# Reading a minibinder's interface with a helix-turn-helix protein

We begin with a 94-residue minibinder that sets two of its helices against the target, a helix-turn-helix protein from Sharpea azabuensis. Every structure and every effect on binding described here is computed, and none has been measured.

Here is the target: MFYFRSNIVLLMNQNDLSLRGLSREAGISRTSIRNILKLEDFSNVTLGSAIKLSEYFDISLDDLLYRDLGKD

And here is the starting design: SDDDDDDDDDDDLDADDLKDFRDFANALRYIIRAVSGNASPTRLSTAATILRILLQRYSPGRFERLLNRFQRRNPGEADRLLRALAAIEAIIAQ

Folding the sequences together gives this model.
Amino acid sequence: MFYFRSNIVLLMNQNDLSLRGLSREAGISRTSIRNILKLEDFSNVTLGSAIKLSEYFDISLDDLLYRDLGKD
Amino acid sequence: SDDDDDDDDDDDLDADDLKDFRDFANALRYIIRAVSGNASPTRLSTAATILRILLQRYSPGRFERLLNRFQRRNPGEADRLLRALAAIEAIIAQ
């Protein structure tokens, strides 16, 4: 089960980040963020973008993709 | 013949193959950095996840071709790459 979209939405809300803000801070294109927010599977998301998000939020890629961060 | 080695250059790639190689290369650079640098559980976990995804996304033959292309374009990284992959495979095997 992939939680990537919901986790990114959660993290953006927790950090008061707009789409443009996340793009600037994580160094990924706004198009890549839009794709993450629209898509419910990982197949079209580049590993480069996922890695940058993992590094920015300091969360392992496994947790970011497969753990529901909203359910502590 | 080995003349086909010259046919593996970027000029032979279509747009999708170039995108795949760029993403593959970025993923490998992360793996190398995660094992070579100040390794943390988070970085090692991410590197293992990345390798697992690469092995799932690409057939064994395509994985080998992308890996060989990375090594040809990054000859200074070859030893670090092989050690990093061995370390991550050992972690996955646990």

On the binder's first helix, D23 hydrogen bonds to the backbone of target L47 and G48. Binder A27 rests against target L47, and binder Y30 lies across target I51 and E55.

The second helix runs from the target's S60, L61 and D62, past I51 and L47, to F42 and V45. Polar side chains hold its ends, with the binder's hydrophobic I50, I53 and L54 in between. Each step mutates the best design so far and is judged against it.

## Step 1: T49→Q

Binder T49, on the second helix, leans on target L61 and hydrogen bonds to target D62. With glutamine in its place, the design ranks far worse.

The model can no longer place the binder with confidence, so we have no new contacts to read. One plausible explanation is that threonine's compact, partly polar shape suits the space between a leucine and an aspartate. We keep the starting design.

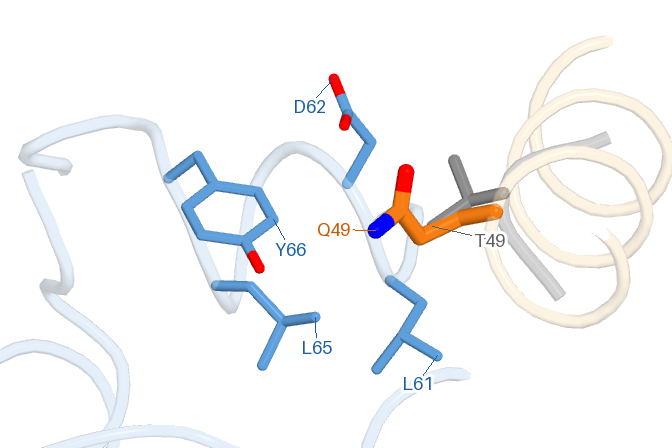
T49→Q beside target L61, D62, L65 and Y66, with the old side chain in gray, the new one in orange and the target's residues in blue. In every panel, a dashed line is a polar contact in that particular model; the discussion ignores those that don't recur across predictions.

## Step 2: Y30→R + L54→Q

Binder Y30 covers target I51 and E55, while binder L54, on the second helix, touches target L47. Predicted affinity decreases sharply when both are replaced.

No reliable complex emerges. Both mutations put polar groups against hydrophobic parts of the target, which may be the trouble, though we cannot divide the blame. Neither is kept.

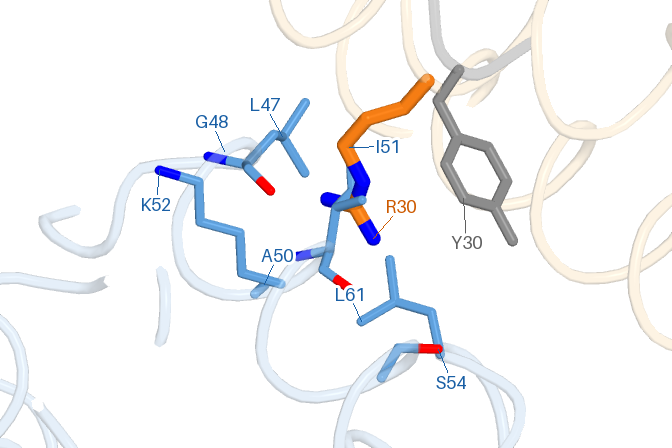
Y30→R near target L47, I51 and S54, with the variant superposed on the earlier design's pose.

## Step 3: T46→S + I53→L + R57→M

Now we move along the second helix. Binder T46 touches target L61 and hydrogen bonds to its backbone, and binder I53 meets target F42 and L47. Binder R57 lies against target F42 and hydrogen bonds to the backbone there and at V45. This variant ranks much worse and is set aside.

Its position on the target is uncertain. Methionine cannot donate arginine's hydrogen bonds, serine lacks threonine's methyl group, and leucine branches differently from isoleucine. Any of these could matter.

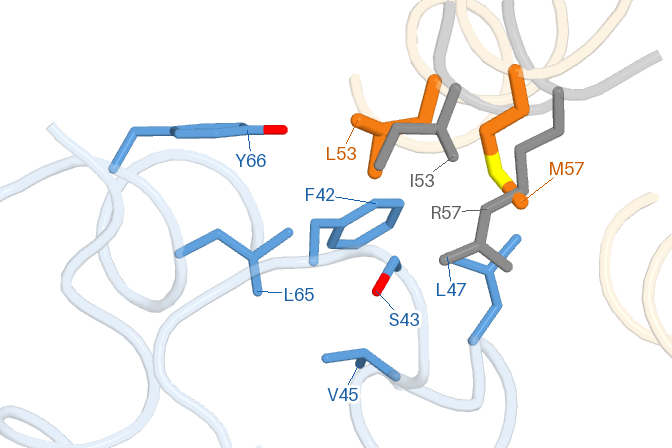
I53→L + R57→M, shown with target F42, S43, V45 and L47.

## Step 4: T42→R + L44→Q + I50→V

All three sit on the second helix. Binder T42 touches target S60, binder L44 has no lasting contact, and binder I50 meets target I51. Together the mutations rank better, and all three go forward.

The new R42 stretches along target E55, D58, I59 and S60, forming salt bridges with both acids. V50 still meets target I51, and Q44 stays out of contact. Nearby, binder Y30 gains a hydrogen bond and binder R43 a salt bridge, both to target E55, while binder T49 loses its hydrogen bond to target D62.

Positive charge reaching an acidic patch is an attractive explanation, but the gain belongs to the set as a whole.

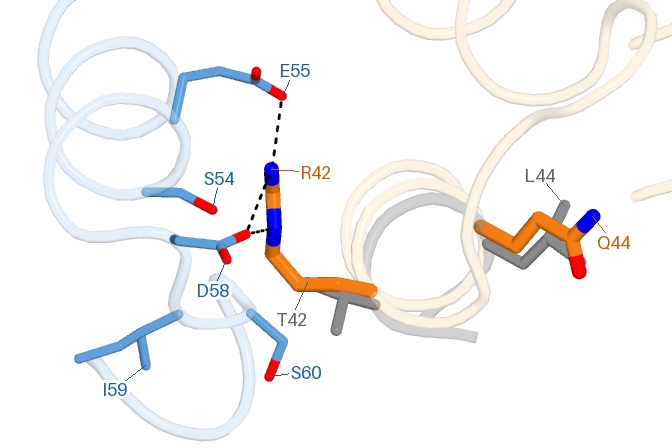
T42→R + L44→Q, with target S54, E55, D58, I59 and S60.

## Step 5: D23→F

Back on the first helix, binder D23 nestles against target T46 and L47 and hydrogen bonds to the backbone of L47 and G48. Phenylalanine here brings a large decrease in predicted affinity.

The binding arrangement becomes uncertain. Target L47 and G48 lie at the start of a helix, where backbone NH groups typically lack partners. Aspartate is well suited to capping them, and an aromatic ring offers no such bonds. We retain the aspartate.

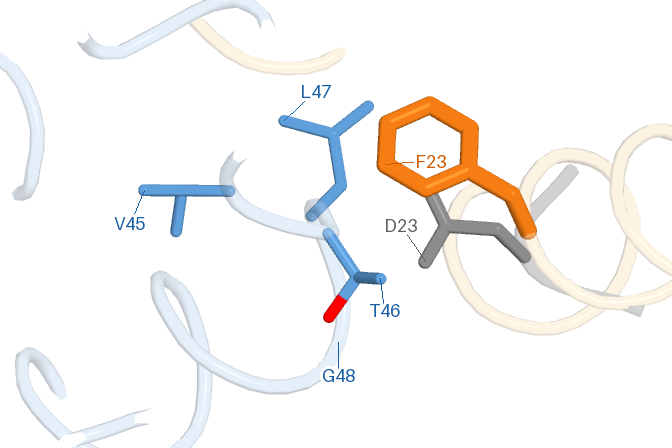
D23→F near target T46, L47 and G48, with the variant overlaid on the earlier design's pose.

## Step 6: Y30→L + R42→A

Binder Y30 now both covers target I51 and hydrogen bonds to target E55. Binder R42 pairs with target E55 and D58. With these two replaced, the design falls far down the ranking.

The model offers no dependable placement. Leucine stays hydrophobic but has no hydroxyl, and alanine has neither reach nor charge. Weakening the hold on the acidic patch from both helices may be the cause. We discard the pair.

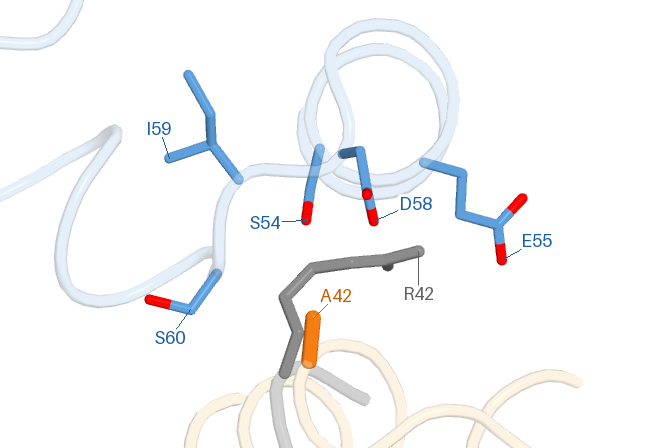
R42→A next to target E55, D58, I59 and S60.

## Step 7: D23→S + R42→H

Here we change the aspartate that bonds to the target's L47 and G48 backbone, along with the arginine that pairs with its E55 and D58. Predicted affinity decreases steeply, and the best design so far stands.

Again the complex is poorly defined. Both replacements can hydrogen bond, but serine is neutral and histidine mostly so, and both are shorter than what they replace. Polarity alone may be insufficient at one or both sites.

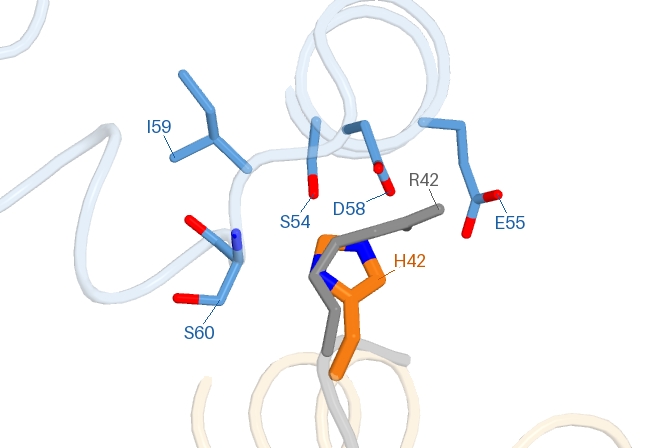
R42→H alongside target E55, D58, I59 and S60.

## Step 8: D23→E + Y30→N + T49→V

Binder D23 caps the target helix at L47 and G48, binder Y30 spans target I51 and E55, and binder T49 rests on target L61. The combination ranks far worse, so we leave it behind.

There is no trustworthy structure to inspect. Glutamate keeps the charge but adds length, asparagine gives up the ring, and valine keeps threonine's shape without its hydroxyl. Two of these look conservative, but this step cannot tell us whether either is harmless.

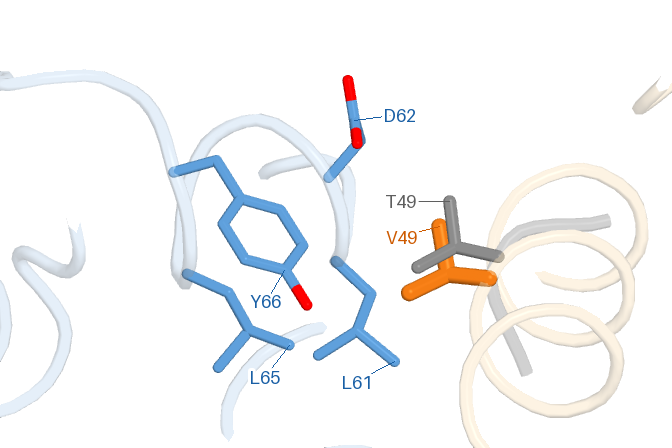
T49→V, shown with target L61, D62, L65 and Y66.

## Step 9: R52→L

Binder R52, on the second helix, forms a salt bridge with target D62. When leucine takes over, predicted affinity increases, and this becomes the best design so far.

L52 makes no persistent contact with the target, and the salt bridge is gone. Elsewhere, binder R57 comes to rest against target S43. The contacts do not really explain the gain. Perhaps the bridge is worth little, as exposed ones often are, and leucine helps the binder's own helix settle.

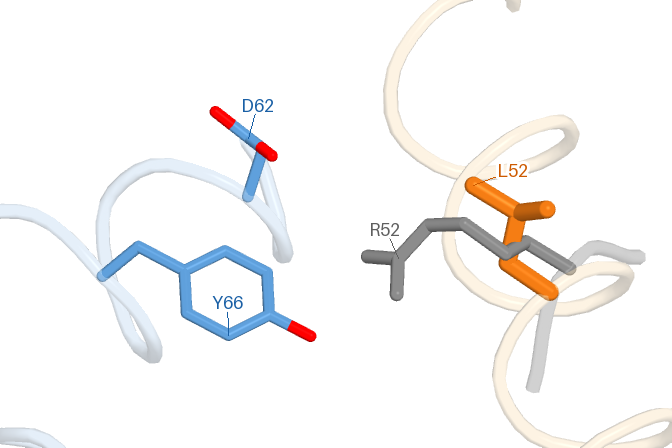
R52→L with target D62 and Y66.

## Step 10: I53→V + R57→E

Binder I53 touches target F42 and L47. One turn along, binder R57 touches target S43 and hydrogen bonds to the backbone of F42 and V45. The result is a much worse ranking, and both original residues stay.

The model cannot settle on a complex. Backbone carbonyls need hydrogen bond donors, which arginine supplies and glutamate does not, while valine may leave a hydrophobic gap. As in step 3, these positions change together, so their effects remain entangled.

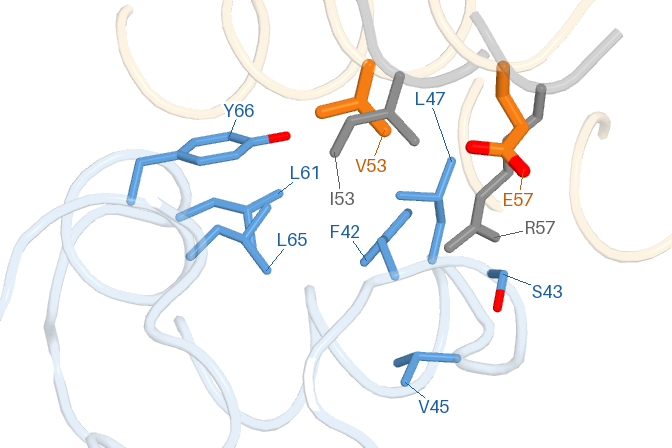
I53→V + R57→E near target F42, S43, V45 and L47.

## Step 11: R42→L + R43→N + S45→N

In the best design so far, binder R42 lies along target D58, I59 and S60, with a salt bridge to D58. Binder R43 pairs with target E55, and binder S45 just grazes target S60 and D62. Changing all three decreases predicted affinity by a wide margin.

This time we can read the new contacts. L42 still touches target I59 and S60, N43 loses touch with the target, and N45 only brushes the same neighbours as the serine. Both salt bridges vanish, as do binder Y30's hydrogen bond to target E55 and binder R57's contact with target S43.

The lost charge pairing is the likeliest cause, consistent with steps 6 and 7. The arginines stay.

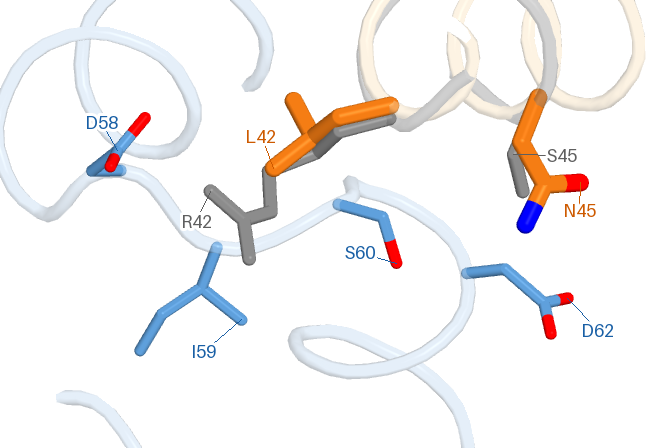
R42→L + S45→N, with target D58, I59, S60 and D62.

## Step 12: D23→E + Y30→W + T49→R

We return to binder D23 at the target's L47 and G48 backbone, binder Y30 over target I51 and E55, and binder T49 against target L61. This version ranks far below the best design so far and is dropped.

Its docking is uncertain. All three side chains grow, so crowding is possible. Step 8 does poorly without growth at positions 30 and 49, however, so the shared glutamate or a need for precise shapes could also be responsible.

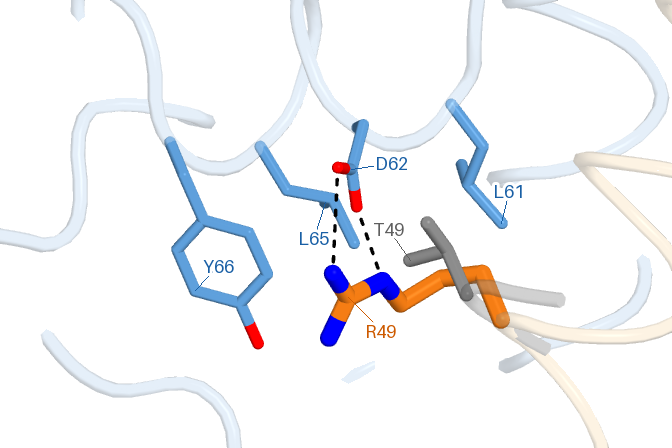
T49→R beside target L61, D62, L65 and Y66.

## Step 13: D23→G

This mutation alone removes the binder side chain that touches target T46 and L47 and bonds to the backbone of L47 and G48. We see a large decrease in predicted affinity, and we keep D23.

No convincing complex forms in the model. Since glycine and phenylalanine each do badly on their own, excess bulk cannot be the whole story. The aspartate's particular hydrogen bonds probably matter, and glycine may also loosen the helix.

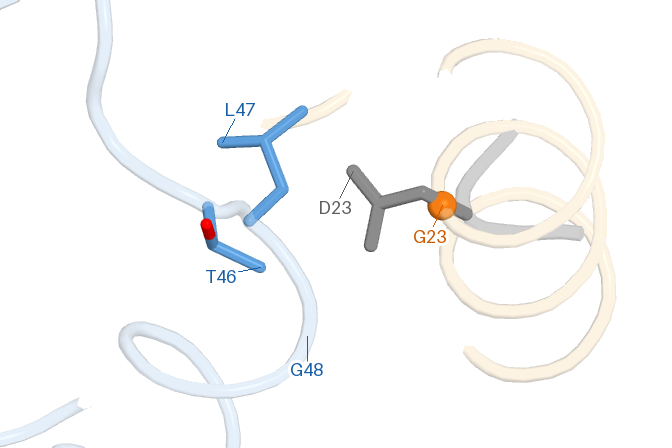
D23→G near target T46, L47 and G48.

## Step 14: V50→E

Binder V50 sits in the middle of the interface, against target I51. The glutamate variant ranks much worse, so valine remains.

The binder's placement is again unreliable. Isoleucine and valine are both accommodated here, which suggests a hydrophobic site where burying a carboxylate is costly.

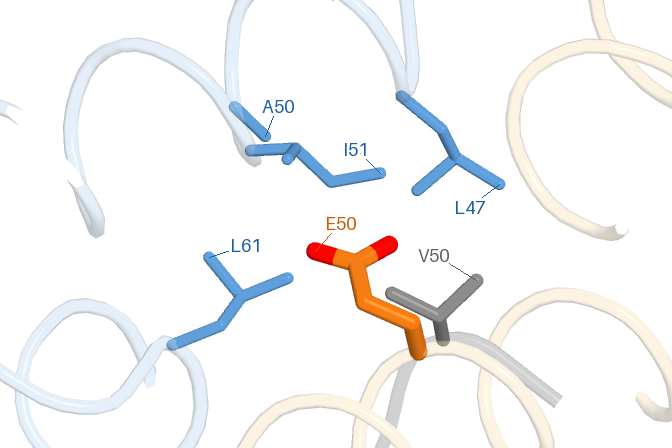
V50→E among target L47, A50, I51 and L61, with the variant superposed on the earlier design's pose.

## Step 15: N26→A + A34→V

Binder N26 and A34 both belong to the first helix, and neither holds a regular contact with the target. With these mutations the design ranks better, and we carry both forward.

A26 and V34 make no lasting target contacts either, so the interface offers no direct explanation. Alanine favors helices more than asparagine does, and valine might improve packing within the binder, but both ideas are conjecture.

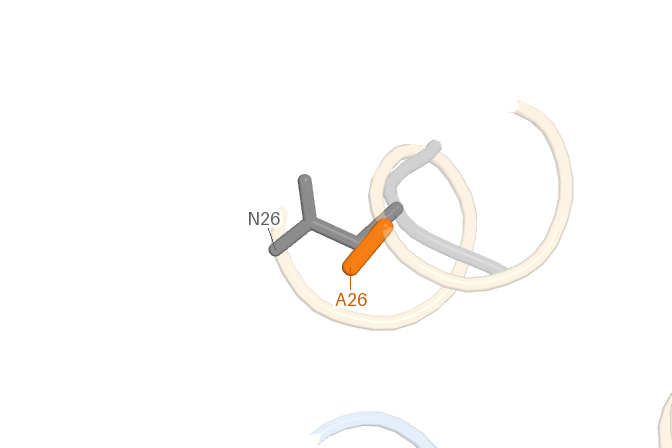
N26→A, with no target residue close enough to be drawn.

## Step 16: S45→R + I91→R

Binder S45 by now hydrogen bonds to target D62, while binder I91, on the fourth helix, has no sustained contact with the target. Predicted affinity is essentially unchanged.

R45 touches target S60 and forms a salt bridge with D62, and R91 stays clear of the target. Trading a hydrogen bond for a salt bridge may gain little here, although the two mutations could also offset each other. We keep the previous design.

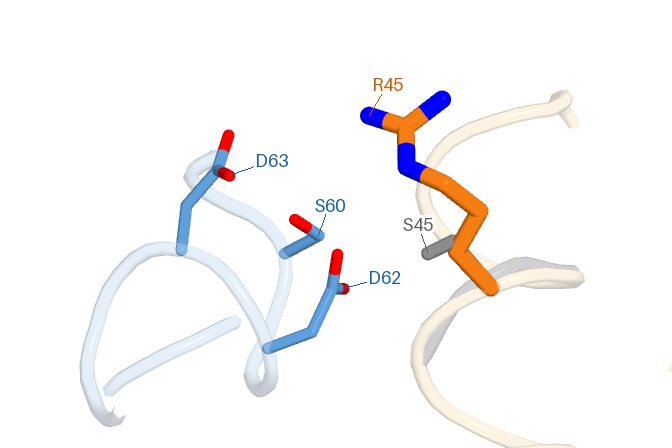
S45→R next to target S60, D62 and D63.

## What this target wants from a binder

The best design overall comes from step 15 and carries N26→A + A34→V + T42→R + L44→Q + I50→V + R52→L. It ranks far better than the start, and its interface is predicted with confidence.

Here is its sequence: SDDDDDDDDDDDLDADDLKDFRDFAAALRYIIRVVSGNASPRRQSTAATVLLILLQRYSPGRFERLLNRFQRRNPGEADRLLRALAAIEAIIAQ

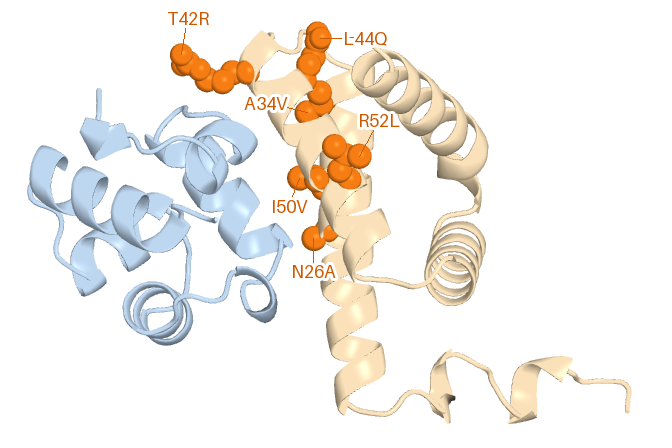
The whole final complex, with the target in pale blue, the binder in pale orange and the side chains that differ from the start as orange spheres.

The predictions favor a hydrophobic centre held by well-placed polar groups. In the centre, binder A27, V50, I53 and L54, along with the ring of Y30, cover target L47, I51 and F42. Keep this surface nonpolar, and particularly avoid an acid at binder position 50.

Around it, the predictions favor aspartate at binder position 23 to cap the target helix, and arginine at 57 to reach the backbone of target F42 and V45. They favor compact threonines at binder positions 46 and 49 against target L61, with the first also hydrogen bonding to target S54. Target E55 and D58 are best met by binder R43 and R42, aided by the hydroxyl of Y30. Of these polar positions, only 23 and 49 are tested singly, so the case for the others rests on contacts and combined mutations.

Avoid assuming that every salt bridge helps. At target D62, removing one improves the ranking, and a variant that adds one ranks about the same. The predictions favor preserving the backbone hydrogen bonds, the hydrophobic centre and the charge pairing at target E55 and D58, while looking for further gains at binder positions just outside the interface.